Mutational analysis of a minibinder against a bacterial NUDIX protein

The target was a bacterial NUDIX domain-containing protein with the sequence MDEKDYIPYMRKMIGHKRMLTVGLCCLILNEKNQLLLEKRTDNGLYCIPGGSLDFDETVIEGVKREVREETGILLKEVSLFMIQSGSKMQLSYPNGDVTDYMDLCFIARVDSKDIDLNKEHDDESSLIAFYDLDKLPKEEELLRGTKAMIDKLLKEDYSITVD

Its site comprised helical residues (I7, P8, R11, K12, R65, E69), strand residues (M19, T21, Y93, D97, T99, Y101) and loop residues (M1, K4, D5, G15, H16, D42, S52, D54, N95, D123, E124). All structures and effects on binding described here were computed, and none was measured in an experiment.

The starting binder, 70 residues long, had the sequence MRRRGSRPETEAERRQLRRLAREYFGELTIRQVRRRGADLLADFDFYADTFDLDPDASREDREALRRLLR

Computed backbone of the complex, before any changes:
């Protein structure tokens, strides 16, 4: 059971050493064509919902799990949208952890009836909301990697891109 | 959801856990820290050099984490 959490499993063995991790995130658009963004409590930057792949799940199961855990939304259909990788996807954490992400970005559409927010848990993000596509945060306010996904979305380029 | 003992956490305890989780568990989310943190913390005494920790400097924090994650 506990061995399914990939990142804690690796950190226990390798400490702060650099590792490569599969990231999962999802552009979520509602029926008004608004994009879901969350504002992180730790750095104040906006990002799309996501996390990392764990053992014993497919990427589709993983992205649905991460979105449910962060937003309460139960995704139905998701489609692969973009893969980002390389040194631009490296994150350094305050405790000294360094992780290179190979990020699988999905896209999904939801209806207000599909939204199921968990009100019993506190929010780890200060704000989770849908934004009009012409009023999105500026690049300086976005977590690394987010702008490329948004730019592709705004160009209405739904082909799969691999960097 | 009941987890670590029978009483609800105070706001001060939640703030303390977030601060300690950020300092010691980096890229883990709070949910992952609550799920796996006690297991990871139990290994500190055997793998302190793996986490590059000063045992004396972190003793009070480890004791606080044991209490918060119980």
């Amino acid at each position: 059971m506990d061995e399914k959490d990939y990142i804690p499993y690796m950190r226990k063995m390798i400490g702060h050493k650099r590792m490569l991790t599969v990231g999962l995130c999802c552009l979520i658009l509602n029926e008004k064509n608004q994009l879901l963004l969350e504002k992180r409590t730790d750095n104040g930057l906006y990002c799309i919902p996501g996390g990392s792949l764990d053992f014993d799940e497919t990427v589709i199961e993983g992205v649905k799990r991460e979105v449910r855990e962060e937003t309460g939304i139960l995704l139905k259909e998701v489609s692969l949208f973009m893969i980002q990788s390389g040194s631009k996807m490296q994150l350094s954490y305050p405790n000294g952890d360094v992780t290179d992400y190979m990020d699988l970005c999905f896209i999904a559409r939801v209806d207000s009836k599909d939204i199921d927010l968990n009100k019993e848990h506190d929010d780890e993000s200060s704000l989770i909301a849908f934004y009009d596509l012409d009023k999105l945060p500026k690049e300086e306010e976005l977590l690394r990697g987010t702008k490329a996904m948004i730019d592709k979305l705004l160009k209405e380029d739904y082909s799969i891109t691999v960097d | 959801m009941r987890r670590r003992g029978s009483r609800p956490e105070t706001e001060a305890e939640r703030r303390q856990l977030r601060r300690l989780a950020r300092e010691y568990f980096g890229e883990l989310t709070i949910r992952q820290v609550r799920r796996r943190g006690a297991d990871l913390l139990a290994d500190f005494d055997f793998y302190a050099d793996t986490f590059d920790l000063d045992p004396d400097a972190s003793r009070e924090d480890r004791e606080a984490l044991r209490r918060l994650l119980r």

It could not be placed reliably on the target. Each mutant was built on, and compared with, the best design up to that point, termed the baseline. All mutations were in the binder.

R31D+L40R was predicted to be deleterious. The mutations reversed a charge in the binder's helix 2 and replaced a nearby leucine with a charged residue. Neither design had a dependable pose, so contacts could not explain the difference.

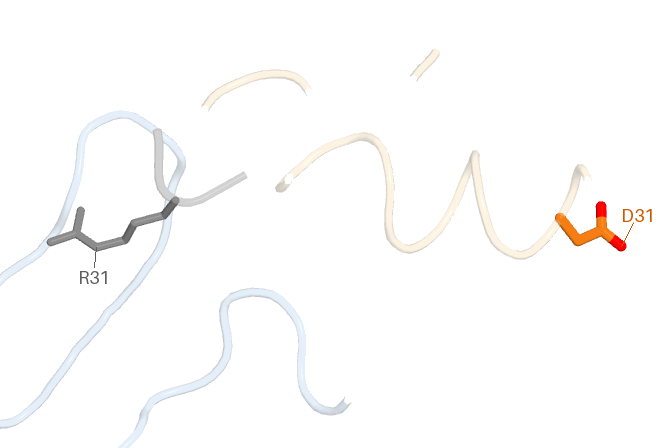
R31D, with the old binder laid onto the new pose and no target residue near enough to draw; close-ups show old side chains in gray, new ones in orange and target residues in blue. Dashes in these pictures mark polar contacts in a single prediction; the text goes by what most predictions agree on, which may be fewer bonds.

R36N, also in helix 2, was predicted to be beneficial and became the baseline. The binder now adopted a defined pose, in which N36 lay against target M1, D5 and P8 and hydrogen-bonded to D5 and the backbone of D2. A short, neutral amide may have fitted the target's N-terminal segment better than a long arginine.

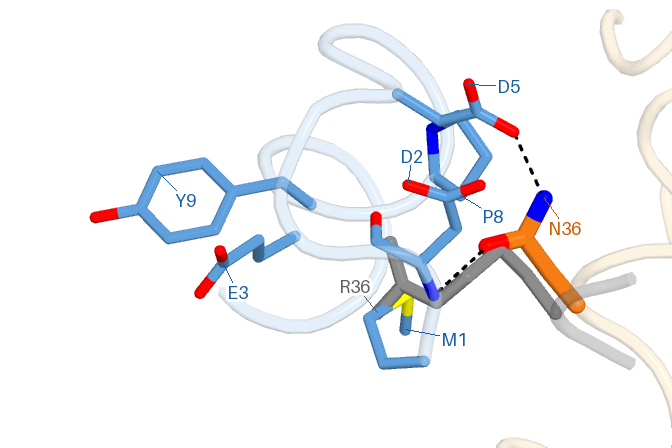
R36N beside target M1, D2, D5 and P8.

The predicted effect of F46A was neutral, and the baseline was kept. In helix 2, F46 had rested against target K12, whereas alanine made no persistent contact. The ring therefore appeared to contribute little in this background.

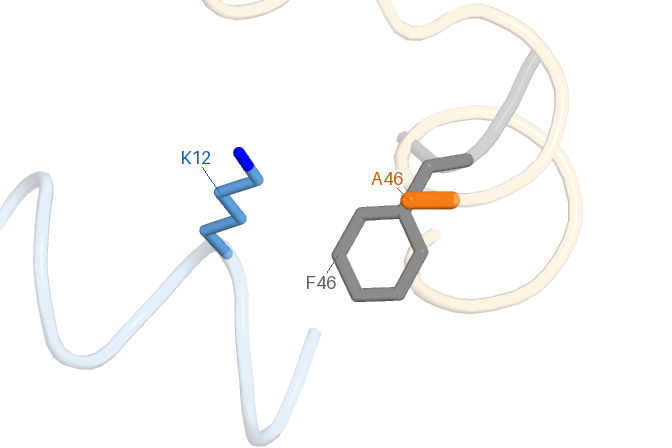
F46A near target K12.

Y24H+D39E+D43E was predicted to be strongly deleterious, and the pose became uncertain. Y24, in helix 1, had only grazed target N95. In helix 2, D39 had hydrogen-bonded to the backbone of target M1, and D43 had formed a salt bridge with target K12. Both acids kept their charge, so the extra length may have mattered, although Y24H could also have been responsible.

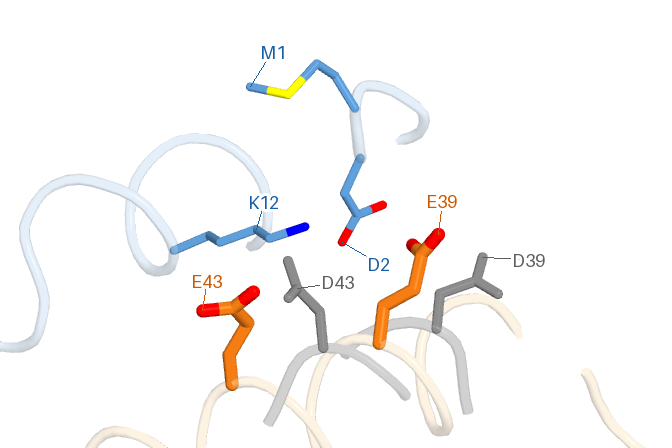
D39E and D43E with target M1, D2 and K12.

For L28Q+D39L, the prediction was strongly deleterious, with no reliable placement. L28, in the loop between the binder's helices 1 and 2, had packed against target P8. Glutamine made that position polar, while leucine at 39 could not supply the side-chain hydrogen bond to target M1. Either loss might have unsettled the complex.

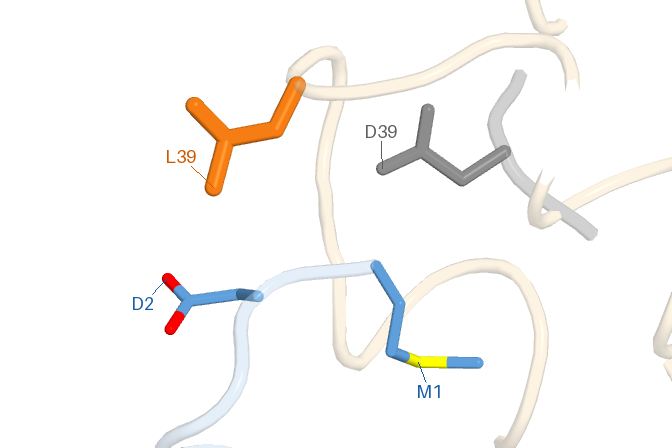
D39L near target M1 and D2, with the mutant laid onto the earlier pose.

R18Q+L28Y was predicted to be deleterious and left the binder's position unresolved. R18, in helix 1, had lain against target D123, and glutamine removed a positive charge from beside that acid. Tyrosine put a rigid, bulky ring where leucine had met target P8. The two effects could not be separated.

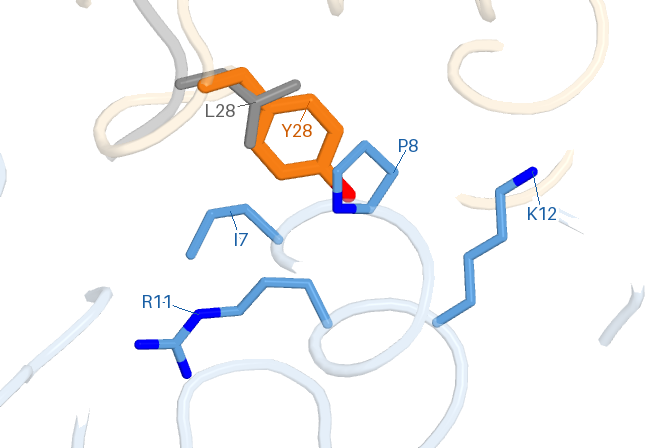
L28Y with target I7, P8, R11 and K12.

The combination F25N+E27K+F51H was predicted to be strongly deleterious, and no dependable pose remained. Binder loop residue E27 had packed among target I7, Y93, D97 and T99, forming a salt bridge with R11 and hydrogen bonds with T99 and Y101. Lysine there would face the like charge of R11. However, the mutant also lost F51, which had rested on target G15 and H16, and F25, which had skimmed N95 and D97.

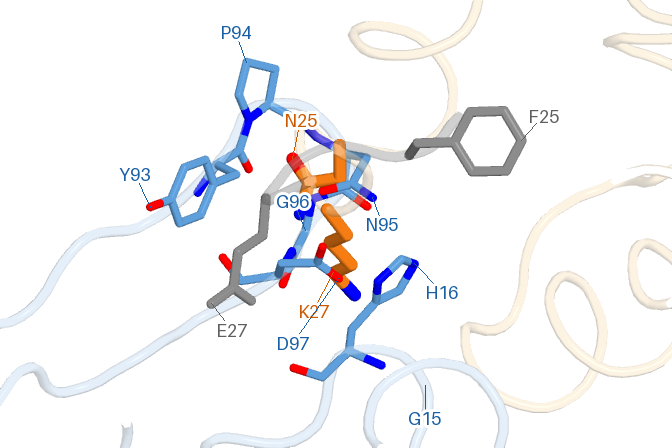
E27K and F25N near target H16, Y93, N95 and D97, with the mutant laid onto the earlier pose.

L40K+D43N had a strongly deleterious predicted effect and could not be positioned with confidence. L40 had packed against target M1 and K12, and D43 had paired with the charge of K12. Adding a positive charge while removing a negative one plausibly made this face of helix 2 a poor match for that lysine.

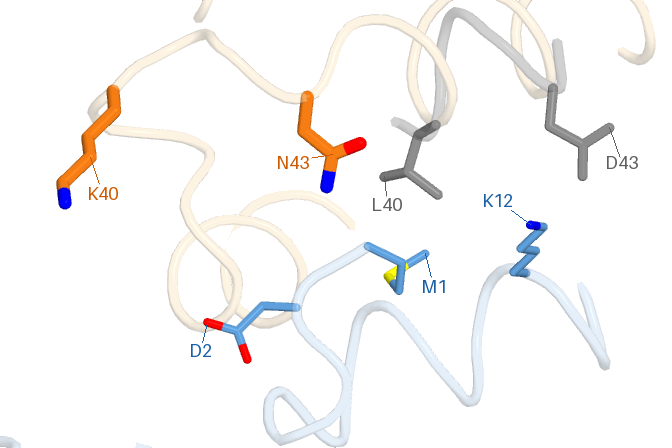
D43N and L40K near target M1, D2 and K12, with the mutant laid onto the earlier pose.

R18K+T29I+F46N was predicted to be strongly deleterious, again without a settled pose. In the baseline, these binder residues had contacted target D123, E124 and K12, respectively. Because alanine had been tolerated at 46, loss of the ring alone was an unlikely cause, but the contacts did not single out another.

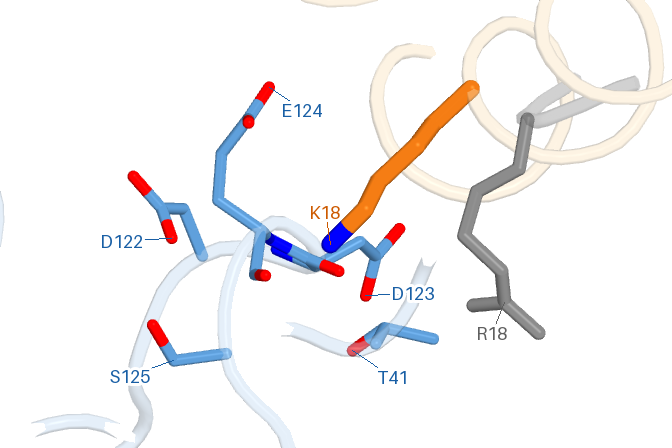
R18K near target D123 and E124, with the mutant laid onto the earlier pose.

E27Q+T29S+I30M was predicted to be strongly beneficial and was adopted as the baseline. Q27 retained the glutamate's packing and its backbone hydrogen bond to target D97. It exchanged the R11 salt bridge and the bonds to T99 and Y101 for hydrogen bonds to R11 and T21. The neutral amide also removed a negative charge from beside D97, which probably suited a pocket containing both an acid and a base.

S29 and M30 made no lasting target contacts, giving up those of T29 and I30 around target D123 and E124. Elsewhere, binder Y24 gained a backbone hydrogen bond to target N95, L28 reached target I7, and R31 formed a salt bridge with target D5, while D39 lost its packing on M1. The gain could not be assigned to any one mutation.

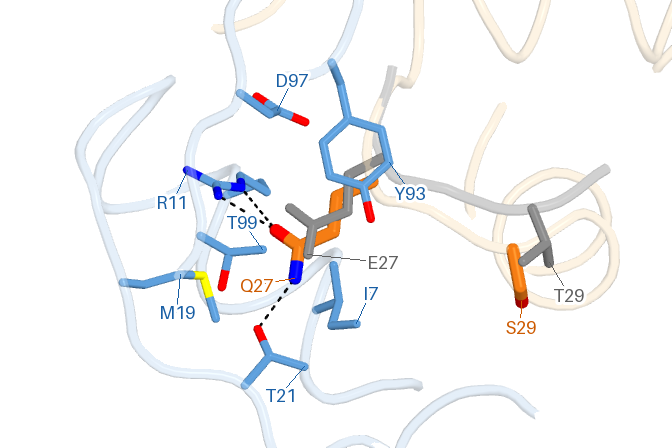
E27Q and T29S with target I7, R11, T21, Y93, D97 and T99.

A strongly deleterious effect was predicted for G26P+M30L, which lost the defined pose. G26 had lightly touched target Y93, N95 and D97, and M30 had no stable contact to lose. Proline restricts the backbone far more than glycine and may have distorted the loop just ahead of Q27, though it was not tested alone.

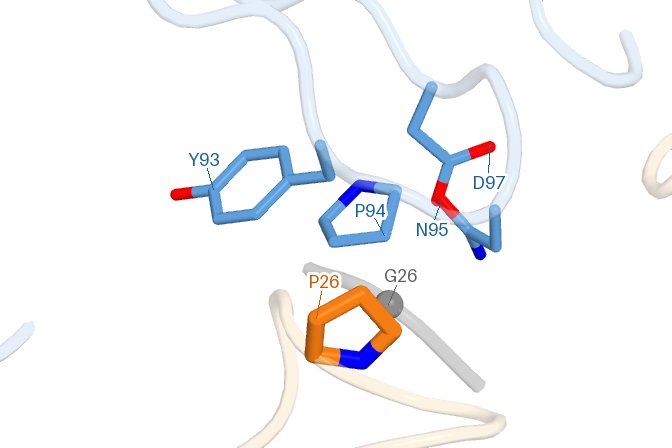
G26P beside target Y93, P94, N95 and D97.

E23F+L28M was predicted to be beneficial and became the baseline. F23, in helix 1, only brushed target N95, as the glutamate had. M28 packed against target P8 and R11, where leucine had met I7 and P8, and binder L40 lost its contact with target K12. The flexible methionine may have fitted this helical surface better, but a contribution from F23 was not excluded.

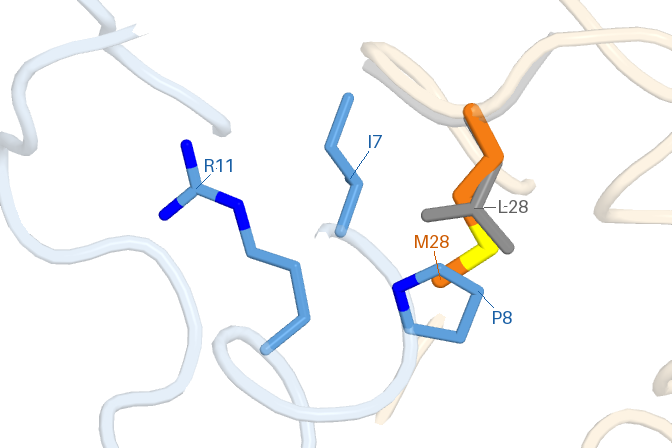
L28M against target I7, P8 and R11.

Q27Y+M28F+Y47F was predicted to be strongly deleterious. Y27 kept the packing and hydrogen-bonded to target R11 and D97, but lost the bond to T21 and the backbone bond to D97. F28 contacted I7 and P8 without reaching R11. F47, in helix 2, met target H16, N95 and G96, where tyrosine had grazed P8 and K12. The binder shifted, gaining contacts through R22 but losing backbone hydrogen bonds from Y24 to target N95 and from R35 to target K4. Adjacent rings may have been too bulky for the loop's earlier position.

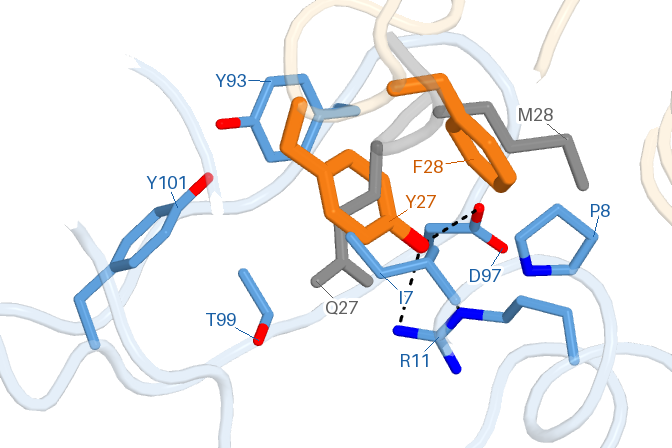
Q27Y and M28F with target I7, P8, R11, Y93 and D97.

For D49A+F51L, in helix 2, the predicted effect was beneficial, and both mutations were carried forward. Neither old residue held a steady target contact in the baseline, and A49 made none. L51 packed against target N95, and binder D43 regained its salt bridge with target K12. The smaller leucine may have let this end of the helix settle, although alanine's preference for helices could also have helped.

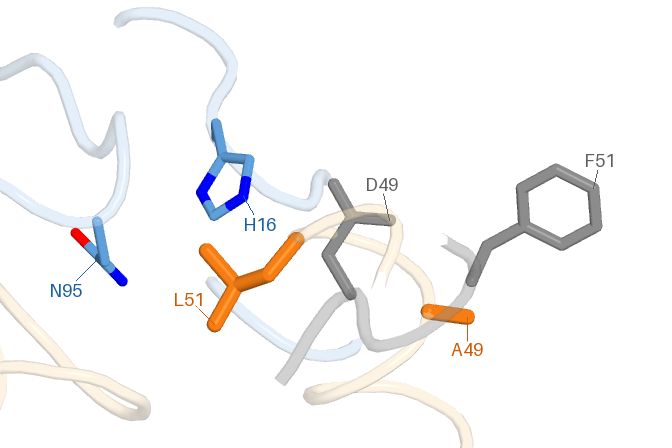
F51L and D49A near target H16 and N95, with the old binder laid onto the new pose.

M28A alone was predicted to be strongly deleterious. Alanine made only glancing contact with target I7 and P8, in place of methionine's packing on P8 and R11. Binder L51 gained contact with target H16, but T50 lost its hydrogen bond to that residue and F46 left target K12. The result suggested that a long nonpolar side chain at 28 helped to seat the wider interface.

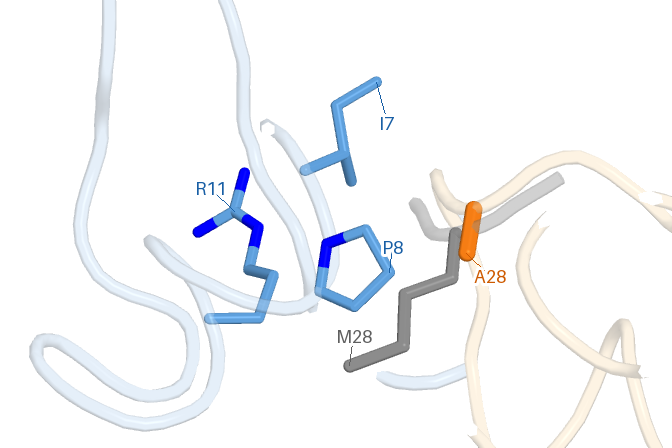
M28A opposite target I7, P8 and R11.

The prediction for N36L was strongly deleterious. Leucine, though similar in size, kept only the packing on target P8 and could not hydrogen-bond to D5. The salt bridge from binder R18 to target D123 also disappeared, as did the packing of M28 on target R11 and Q32 on target I7. Together with R36N, this pointed to a need for a compact polar group at 36.

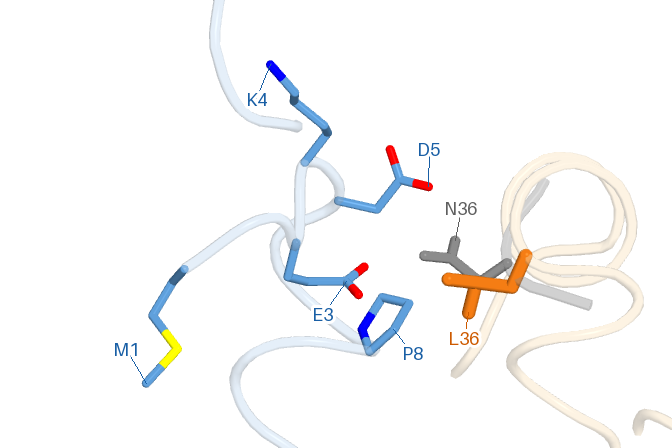
N36L beside target K4, D5 and P8.

Q27D+L40M was predicted to be strongly deleterious. D27 formed a salt bridge with target R11 and a hydrogen bond with T99, but lost contact with I7 and T21 and placed a negative charge beside D97. M40 packed on target K12, where leucine had grazed M1. Binder M28 moved from target R11 to I7, and R35 lost its backbone bond to target K4. As with E27, pairing with R11 apparently did not offset the repulsion from D97, although L40M may have contributed.

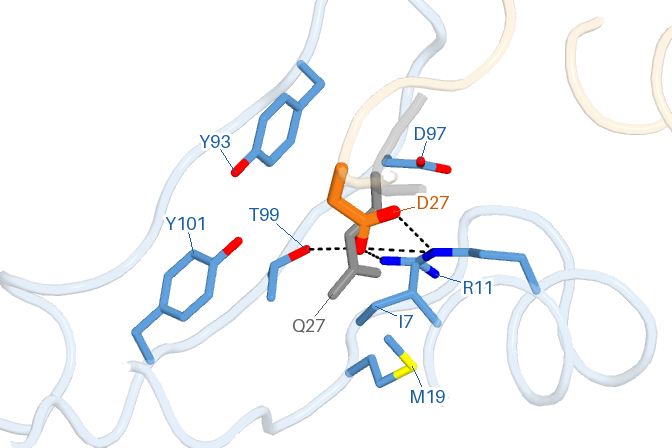
Q27D among target I7, R11, Y93, D97 and T99.

The best design overall carried E23F+E27Q+L28M+T29S+I30M+R36N+D49A+F51L. It had a confidently modelled interface and was predicted to bind far better than the starting binder. Its sequence was MRRRGSRPETEAERRQLRRLARFYFGQMSMRQVRRNGADLLADFDFYAATLDLDPDASREDREALRRLLR

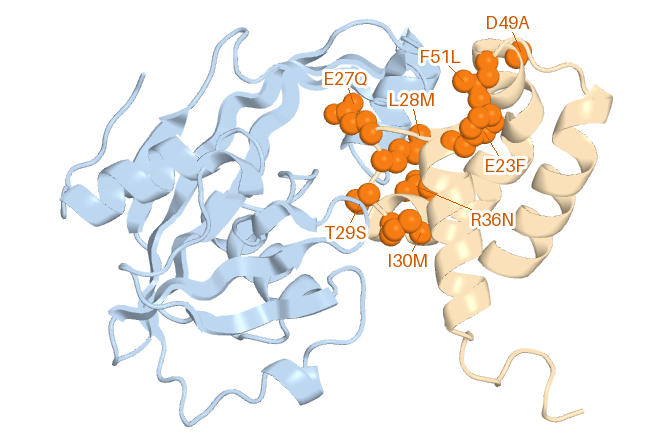
The final complex, with the target in pale blue, the binder in pale orange and side chains that differ from the start as orange spheres.

For this target, the predictions favored an interface built around binder positions 27, 28 and 36. Single mutations supported a long, flexible, nonpolar residue at 28, against target P8 and R11, and a small amide at 36, bonded to target D5. Evidence for glutamine at 27, packed among target I7, Y93, D97 and T99 and bonded to R11 and T21, came only from combined mutations.

Around this core, the final model paired binder R18 with target D123, R22 with D42, R31 with D5, D54 and E69, R35 with D5, and D43 with K12. Binder Q32 and T50 hydrogen-bonded to target D54 and H16, and binder Y24 and L51 contacted N95. These supporting contacts were not tested individually.

The predictions disfavored alanine at 28 and leucine or arginine at 36. With less certainty, because other mutations accompanied them, they also argued against a charge at 27, aromatic rings at 27 or 28, proline at 26, replacing the aspartates at 39 and 43, and added positive charge facing target K12.